Biochemist: Our target is SecB from Bacillales, the export chaperone also listed as preprotein translocase subunit SecB. The site poses a mixed problem: a strand open to pairing and studded with acids, right beside a greasy helix face. One small binder has to satisfy both.
Target sequence: MLSDLKIDRVRVDKSEFRFNTNFNESPEARLDLNINYDVDFMVSIDNEKAGIVLLECGINSNEKFQDVPFAIEVSLVGFFSVEKGKVQEYFVNAVSVLFPYLRAHISTLTSISGIPPVTLPSVNVIKLLESIHIVGENNENETEEVIDEKKKIDENL
Starting binder sequence: MVLYFFGMSPELARKVIRYMRAVSDVPLLPIRLRFKGNEDDDDDDDNYLEFVVLEENADEAIRLLREVEDDDFVLEVKRRGNRVLIKIRL

Co-folded model of the target and the binder:
């Protein structure tokens, strides 16, 4: 099951950082990050075993720029394939595989841009819901698989 | 089968998985997921799962989604030509 989904290639389509030199930081202001994610998933017309995920992240990008200290927009494309089944069935897995690339990109982008580095939040709770989650060491591809016999019948990831 | 997931709350992830599995046999073109990464307040922004189906598959897709809907299920359907856009607020 784990080896069924492969990430073949990652491409960066957009990487933008804009600093607002006119931002007025009041004593009451807080530097809240308004983070938005947008995911598009498209399956190859000729091959249901292949698809792409466009993962976009905006930080403060939906606000008026004058009201934020900075804005970030990053777009990544992941190219995925599976050996068995349909790649559509692995939508959530594909997003999960691509997200660490986004996190690393944002961290790098902010660290070189003169603001405190931003690390996107990490939420690992979905692995508990599946009971078949593979827990990765080093937050990469190393995982441990836990299979719940009853739940496996109902879940198709 | 173990998911290592970032940026999505547990509740949101459960809904996405449930709905995507319900329509896994329906051809979808394309699939869009939009969600907020802020953990403070996710009530005032639209998190949604959206996909397009051919008109001939729309009734089945809707039926399958309603079979797994929860109490807060909100489904929007827009028809344009031979395509039907189905949007689920999460």
């Amino acid at each position: 099951m784990l080896s069924d989904l492969k990430i073949d290639r990652v491409r960066v389509d957009k990487s933008e950082f804009r600093f607002n030199t006119n931002f007025n930081e009041s004593p009451e202001a807080r530097l809240d990050l308004n983070i938005n994610y947008d995911v598009d998933f498209m399956v190859s017309i000729d091959n249901e075993k292949a698809g792409i995920v466009l993962l976009e992240c905006g930080i403060n990008s939906n606000e008026k720029f004058q009201d934020v200290p900075f804005a970030i927009e990053v777009s990544l494309v992941g190219f995925f394939s599976v050996e068995k089944g349909k790649v559509q069935e692995y939508f959530v897995n594909a997003v999960s595989v691509l997200f660490p690339y986004l996190r690393a990109h944002i961290s790098t982008l902010t660290s070189i841009s003169g603001i405190p580095p931003v690390t996107l939040p990490s939420v690992n709770v979905i692995k508990l819901l599946e009971s078949i989650h593979i827990v990765g060491e080093n937050n990469e591809n190393e995982t441990e698989e836990v299979i719940d016999e009853k739940k496996k019948i109902d879940e198709n990831l | 089968m173990v998911l290592y997931f970032f940026g999505m709350s547990p509740e949101l992830a459960r809904k996405v998985i449930r709905y995507m599995r319900a329509v896994s046999d329906v051809p979808l073109l394309p699939i869009r997921l939009r969600f907020k990464g802020n953990e403070d307040d996710d009530d005032d922004d639209d998190n949604y799962l959206e996909f397009v189906v051919l008109e001939e598959n729309a009734d089945e897709a809707i039926r399958l989604l309603r079979e797994v809907e929860d109490d807060d299920f909100v489904l929007e359907v827009k028809r344009r030509g031979n395509r039907v856009l189905i949007k689920i607020r999460l």

Structural biologist: Nobody has measured binding here; the structures and the effects we discuss all come out of a prediction model. In the modelled starting complex, the binder's strand, residues 31 to 35, pairs backbone to backbone with the target's Tyr37, Val39 and Phe41. Its first two helices cover the target's Phe91, Val92, Val95 and Phe99. That design is our first parent.

Biochemist: Round one puts glutamine in place of Leu3 and phenylalanine in place of Val16. Leu3 packs against the target's Val92 and Asn93, and Val16 against its Phe91. In which direction does the pair push predicted binding?

Structural biologist: Downward, by a large margin, so the parent stays. The model finds no dependable placement for either new side chain. Glutamine's polarity probably suits the greasy surface near Val92 poorly, but the two substitutions can't be separated.

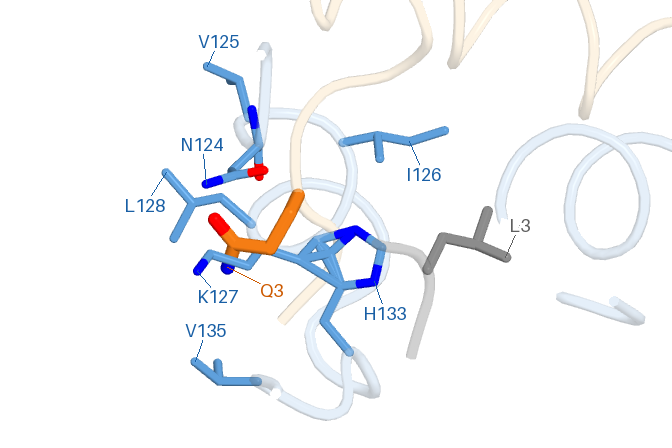
Glutamine in place of Leu3 (old side chain gray, new one orange), laid onto the earlier pose, with Asn124, Ile126 and Leu128 among the target residues in blue. Throughout, dashed lines are the polar contacts of just the one model drawn; the text goes by what most predictions agree on, which may be fewer bonds.

Biochemist: Next, glutamate in place of Phe5, histidine in place of Arg32 and asparagine in place of Arg34. Phe5 sits on the target's Val95 and Ser96, Arg32 forms a salt bridge with its Asp40, and Arg34 only grazes Tyr37 and Asp38. Does the trio compromise predicted binding relative to the parent?

Structural biologist: Yes, clearly, and the parent is kept. Glu5 now lies against the target's Val123. His32 hydrogen-bonds to Asp38, Asp40 and the backbone of Val39, while Asn34 bonds to Asn36, Asp38 and the backbone of Tyr37. Leu28 loses its packing on Gln88. With so many polar contacts gained, the contact list doesn't explain the drop.

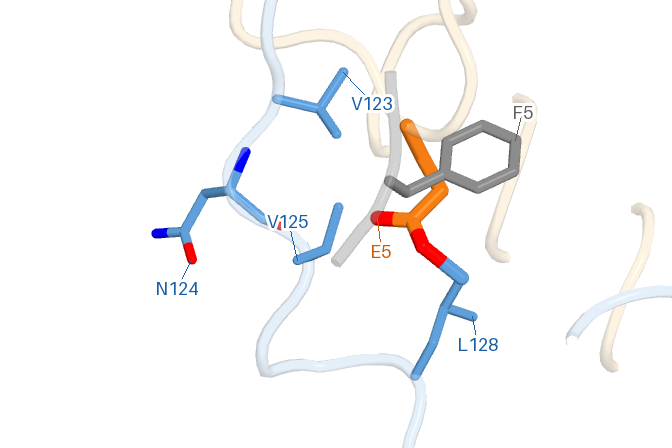
Glutamate in place of Phe5, with the old binder laid onto the new pose and the target's Val123, Asn124, Val125 and Leu128 drawn.

Biochemist: Now the strand: phenylalanine in place of Leu33 and tyrosine in place of Arg34. Leu33 pairs with the target's Val39 through its backbone and packs on Phe91; Arg34 grazes Tyr37 and Asp38. Does this bring about stronger predicted binding than the parent's?

Structural biologist: No, binding is expected to weaken greatly, and the parent is unchanged. Neither aromatic ring gets a reliable position. Phenylalanine may be too bulky for leucine's place beside Phe91, though tyrosine could share the blame.

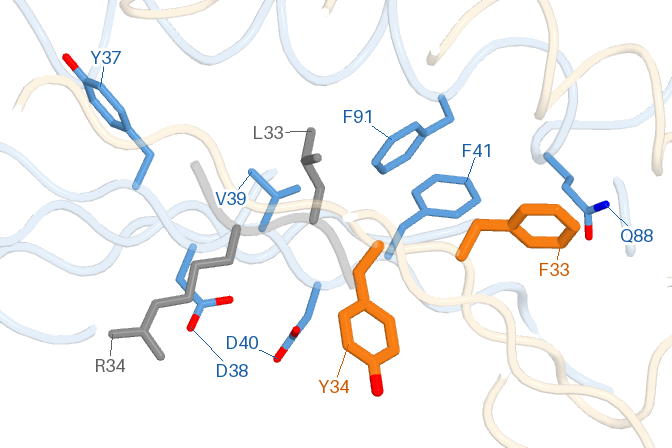
Phenylalanine in place of Leu33 and tyrosine in place of Arg34, laid onto the earlier pose, with the target's Tyr37, Asp38, Val39 and Phe91 among the residues drawn.

Biochemist: Round four has tyrosine in place of Phe5, isoleucine in place of Val16 and phenylalanine in place of Arg32. The old residues meet the target's Val95 and Ser96, its Phe91, and its Asp40, respectively. Could this boost the binder's hold on the target?

Structural biologist: No, it likely loosens it severely, so the parent stands. The model can't place the new side chains with confidence. One plausible cause is at position 32, where phenylalanine has no charge or polar group to answer Asp40.

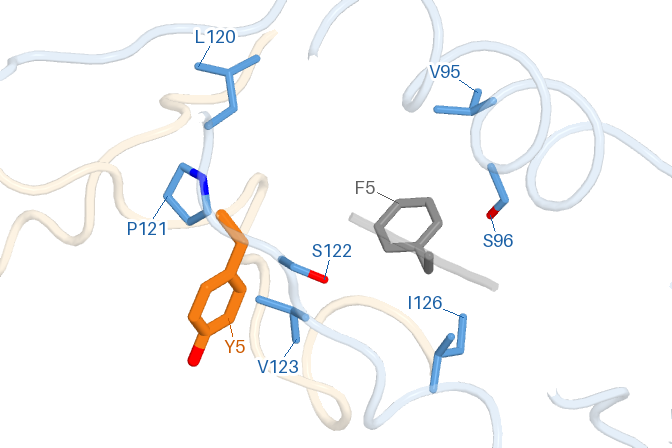
Tyrosine in place of Phe5, laid onto the earlier pose, with the target's Val95, Ser96, Val123 and Ile126 among the residues drawn.

Biochemist: Then valine in place of Ile31 and leucine in place of Phe35. Ile31 pairs with the target's Phe41 and packs on Phe41 and Phe91; Phe35 pairs with Tyr37 and packs on it. Which way does predicted binding go?

Structural biologist: Down, and far down; neither substitution is carried forward. The new contacts can't be read reliably. Both replacements offer less greasy surface to the target's aromatic residues, which may be the reason.

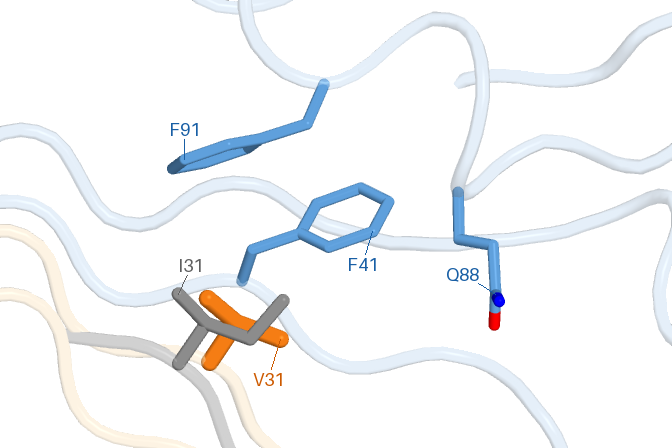
Valine in place of Ile31, with the target's Phe41, Gln88 and Phe91 drawn.

Biochemist: Round six is serine in place of Met1 and isoleucine in place of Ser24. Met1 has no steady contact, while Ser24 uses its backbone to hydrogen-bond to the target's Gln88. Is predicted binding compromised?

Structural biologist: Yes, plainly, and the parent remains. There is no trustworthy pose to inspect. Isoleucine still has a backbone that could reach Gln88, so the old contacts don't account for the loss.

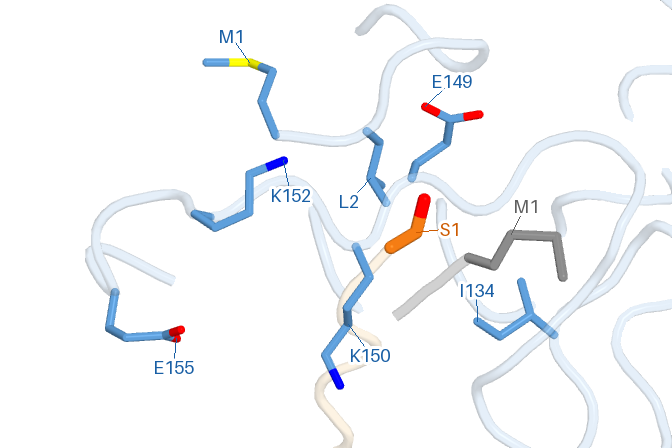
Serine in place of Met1, with the target's Met1, Leu2, Ile134 and Lys150 among the residues drawn.

Biochemist: Back to the first helix, with leucine in place of Phe5 and methionine in place of Phe6. Phe5 covers the target's Val95 and Ser96; Phe6 covers Phe99, Pro100 and Arg103. Does stronger predicted binding result?

Structural biologist: No, the model expects much weaker binding, and the parent holds. It gives no firm position for either residue. Both replacements are still greasy, so polarity can't be the explanation, and the contacts offer no other.

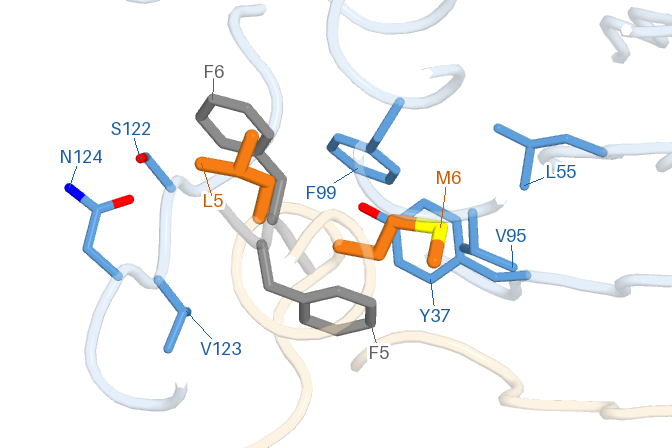
Leucine in place of Phe5 and methionine in place of Phe6, laid onto the earlier pose, with the target's Tyr37, Val95, Phe99 and Val123 among the residues drawn.

Biochemist: Round eight combines glutamate in place of Gly7, phenylalanine in place of Pro10 and arginine in place of Lys36. Gly7 brushes the target's Tyr37, Phe99 and Pro121, Pro10 has no steady contact, and Lys36 hydrogen-bonds to Asn36. Could the set improve the predicted grip?

Structural biologist: No, it probably reduces it, by a clear step, and none of the three is kept. The new contacts are unresolved. Arginine keeps lysine's positive charge, so a likelier culprit is glutamate, which brings bulk and charge to a mostly greasy spot.

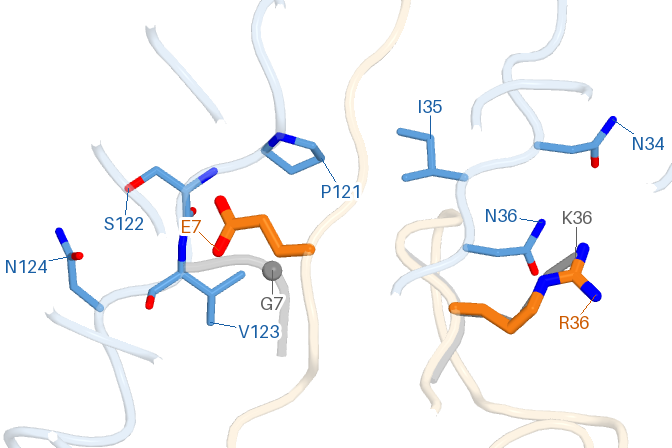
Glutamate in place of Gly7 and arginine in place of Lys36, laid onto the earlier pose, with the target's Asn34, Asn36, Pro121 and Val123 among the residues drawn.

Biochemist: Next come glutamate in place of Ser9, which has no steady contact, and proline in place of Phe35, which pairs with the target's Tyr37 and packs on it. In which direction does predicted binding move?

Structural biologist: Downward again, and steeply; the parent is untouched. The model can't settle the new interface. Proline is generally a poor fit for strand pairing and lacks an aromatic ring, so position 35 is the likelier source of trouble.

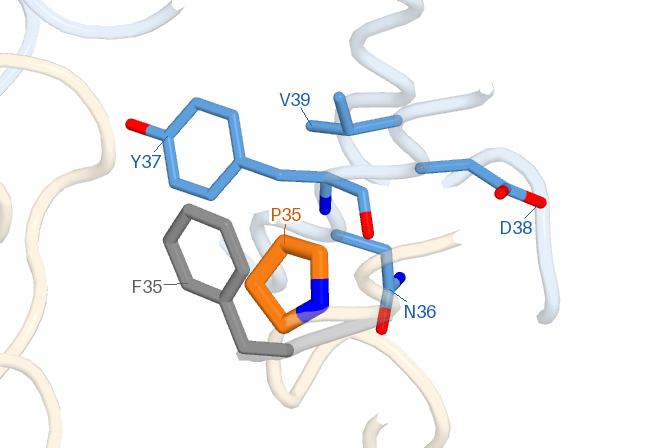
Proline in place of Phe35, laid onto the earlier pose, with the target's Asn36, Tyr37, Asp38 and Val39 drawn.

Biochemist: Round ten is glutamate in place of Met1, methionine in place of Phe5 and tyrosine in place of Leu28. Met1 touches nothing steadily, Phe5 packs on the target's Val95 and Ser96, and Leu28 on its Gln88. Does this compromise predicted binding?

Structural biologist: Yes, heavily, so the parent carries on. No new contact can be trusted. Suspicion falls on positions 5 and 28, which had contacts to lose, but nothing here separates them.

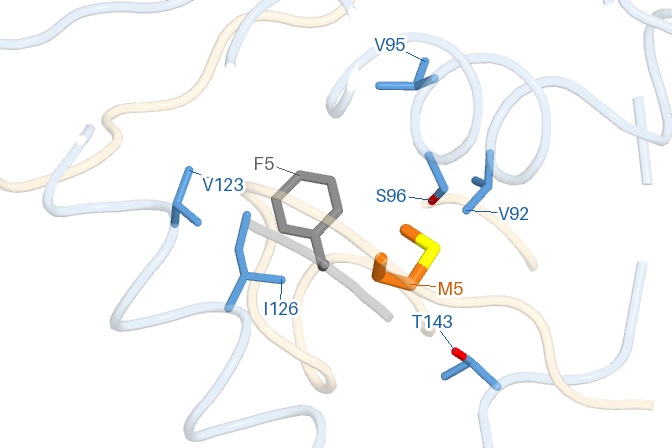
Methionine in place of Phe5, with the target's Val92, Val95, Ser96 and Val123 among the residues drawn.

Biochemist: Now glutamate in place of Phe5, methionine in place of Phe6 and glycine in place of Asn38. The two phenylalanines cover the target from Val95 to Arg103, and Asn38's side chain hydrogen-bonds to the backbone of its Leu33 and Ile35. Is the predicted binding stronger than the parent's?

Structural biologist: No, it is plainly weaker, and the parent stays. The pose is too uncertain to describe. Glycine has no side chain to make Asn38's bonds, which may contribute.

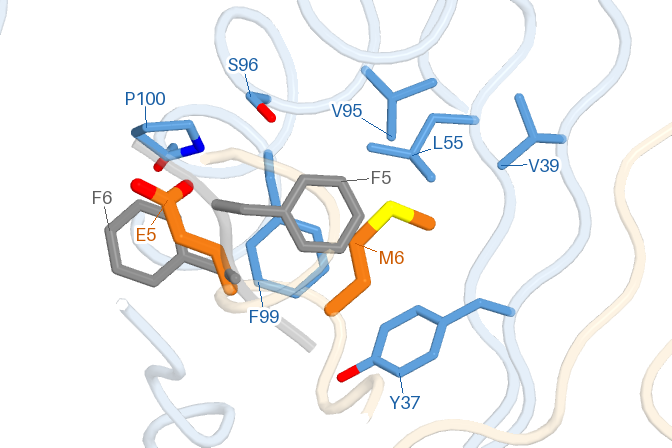
Glutamate in place of Phe5 and methionine in place of Phe6, laid onto the earlier pose, with the target's Tyr37, Val95, Phe99 and Pro100 among the residues drawn.

Biochemist: Round twelve puts serine in place of Pro30 and histidine in place of Arg32. Pro30 just grazes the target's Phe41 and Met42; Arg32 has its salt bridge with Asp40. Could the pair boost predicted binding?

Structural biologist: Yes, it likely does, by a clear step, and this design becomes the parent. Ser30 packs on Met42. His32 hydrogen-bonds to both Asp38 and Asp40 and to the backbone of Val39, and Leu29 gains a backbone pairing with Val43. Polar contact with two acids instead of one may help, though serine arrived at the same time.

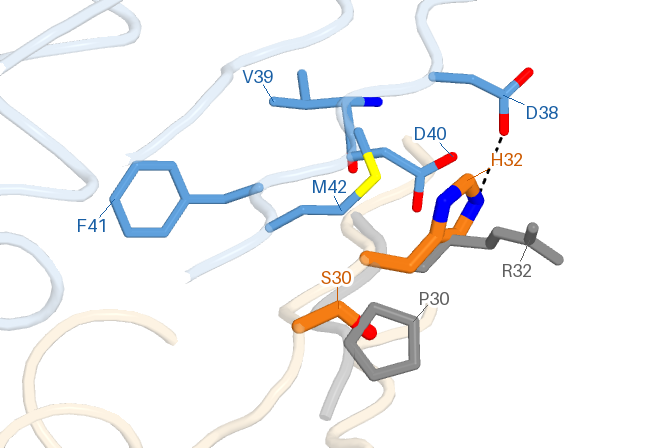
Serine in place of Pro30 and histidine in place of Arg32, with the target's Asp38, Val39, Asp40 and Met42 among the residues drawn.

Biochemist: On that new parent, glutamate replaces Phe5, methionine replaces Phe6 and alanine replaces Gly37. Here Phe5 packs on the target's Val92, Phe6 on its Phe99, and Gly37 pairs with Ile35 through its backbone. Which direction now?

Structural biologist: Upward, with a large predicted gain, and all three join the parent. Met6 reaches Tyr37, Val95 and Phe99, and Glu5 lies against Phe99. Ala37 keeps the pairing and adds packing on Ile35. Val2 now packs on Val95, Ser96 and Phe99, and this added greasy contact may be what helps. The same changes at 5 and 6 lost alongside glycine at 38 on the older parent, so their value seems to depend on context.

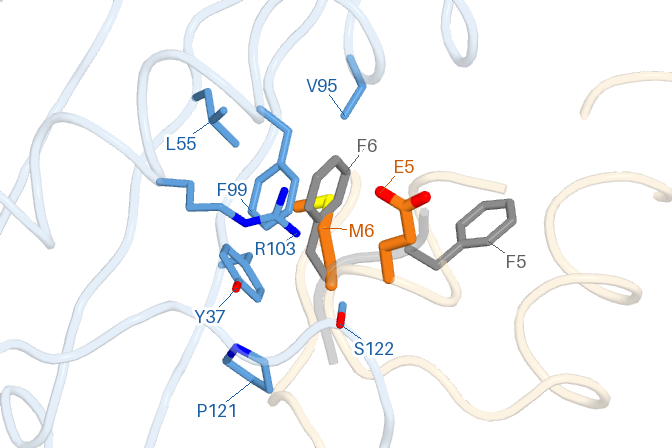
Glutamate in place of Phe5 and methionine in place of Phe6, with the target's Tyr37, Val95, Phe99 and Arg103 among the residues drawn.

Biochemist: Next, asparagine in place of Arg34 and leucine in place of Ile88. Arg34 now packs on the target's Asp38 and forms a salt bridge with it; Ile88 has no steady contact. Is predicted binding compromised?

Structural biologist: No, it roughly matches the parent, which is retained. Asn34 hydrogen-bonds to Asp38, and Leu88 still touches nothing steadily. A polar partner for the acid may be enough here, even without a full charge.

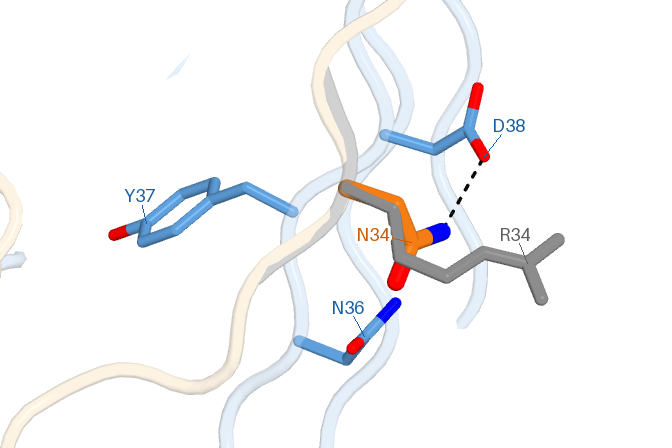
Asparagine in place of Arg34, with the target's Asn36, Tyr37 and Asp38 drawn.

Biochemist: Round fifteen: aspartate in place of Ile17, proline in place of Lys36 and phenylalanine in place of Tyr48. Ile17 grazes the target's Val92, Lys36 grazes Asn34, Ile35 and Asn36, and Tyr48 makes no steady contact. Does this give stronger predicted binding?

Structural biologist: No, much weaker, and the parent is kept. Asp17 and Phe48 have no steady contact, Pro36 only skims Ile35 and Asn36, and Arg34 no longer packs on Asp38. A charged aspartate is a doubtful neighbor for Val92, but proline in the strand is an equally fair suspect.

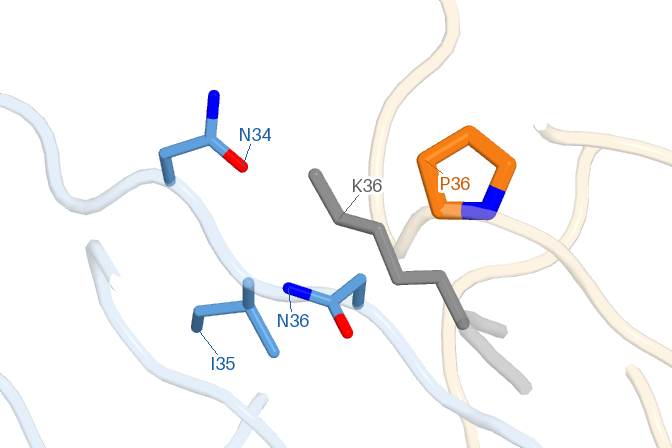
Proline in place of Lys36, with the target's Asn34, Ile35 and Asn36 drawn.

Biochemist: Then glycine in place of Ser30, which packs on the target's Met42, and lysine in place of Arg83, which grazes its Ile45. Could that raise the predicted affinity?

Structural biologist: No, it likely stays about level, and the parent doesn't change. Gly30 merely skims Phe41 and Met42, Lys83 loses steady contact, and Ala37 gains packing on Tyr37. The side chains at 30 and 83 seem to contribute little.

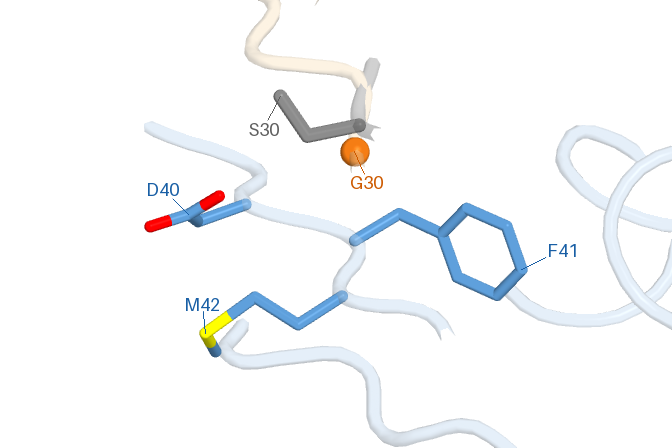
Glycine in place of Ser30, with the target's Asp40, Phe41 and Met42 drawn.

Biochemist: Round seventeen brings phenylalanine in place of Leu33, tryptophan in place of Phe35 and methionine in place of Arg83. Leu33 pairs with the target's Val39 and packs on Phe91, Phe35 pairs with Tyr37 and packs on it, and Arg83 grazes Ile45. Which way does this push predicted binding?

Structural biologist: Downward, by a large margin. Both backbone pairings survive, and Trp35 packs on Tyr37 and Val39. But Phe33 loses Phe91, Val2 loses Val95 and Phe99, and Met6 loses Tyr37. The extra bulk may disturb packing nearby.

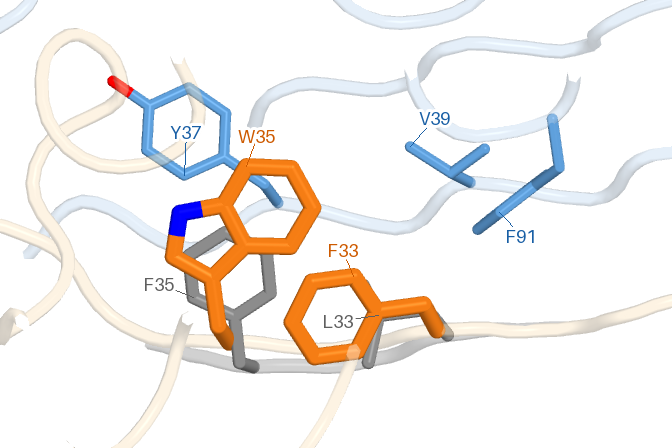
Phenylalanine in place of Leu33 and tryptophan in place of Phe35, with the target's Tyr37, Val39 and Phe91 drawn.

Biochemist: So which design finishes as the best, and what does this target want?

Structural biologist: The round-thirteen design does, predicted to bind far more strongly than the start. It carries Glu5, Met6, Ser30, His32 and Ala37.
Final binder sequence: MVLYEMGMSPELARKVIRYMRAVSDVPLLSIHLRFKANEDDDDDDDNYLEFVVLEENADEAIRLLREVEDDDFVLEVKRRGNRVLIKIRL

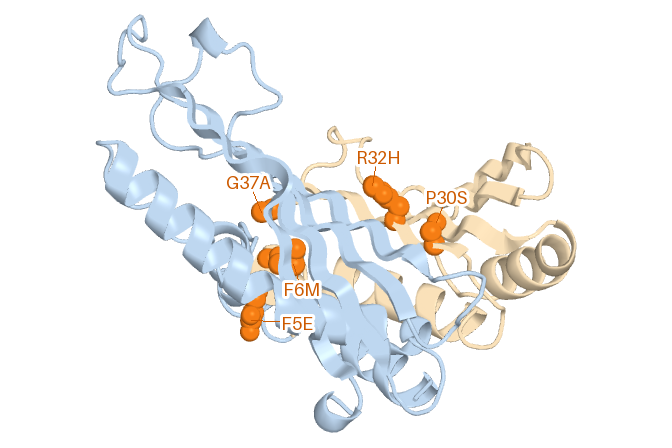
The whole final complex, target pale blue and binder pale orange, with the side chains that differ from the start as orange spheres.

Biochemist: And position by position?

Structural biologist: The predictions favor keeping the pairing strand and its greasy side chains: Ile31 on the target's Phe41 and Phe91, Leu33 on Phe91, and Phe35 on Tyr37. Every round that altered one of these lost heavily, though always with other changes present. Between them, positions 32 and 34 want polar side chains facing Asp38 and Asp40. Histidine at 32 belongs to the best design, and arginine or asparagine at 34 scores about equally there.

On the helix, Val2 and Met6 supply greasy contact for Val95 and Phe99. Glu5 works beside Met6 and Ala37 in the final design, but glutamate at 5 also appears in two losing rounds, so it isn't a general rule. Small residues suit position 30, where serine and glycine come out level, and alanine is accepted at 37.

What to avoid, with the doubt that shared rounds leave: larger aromatics at 33 or 35, proline at 35 or 36, a greasy ring at 32, and a polar or charged side chain at 3 or 17, near Val92.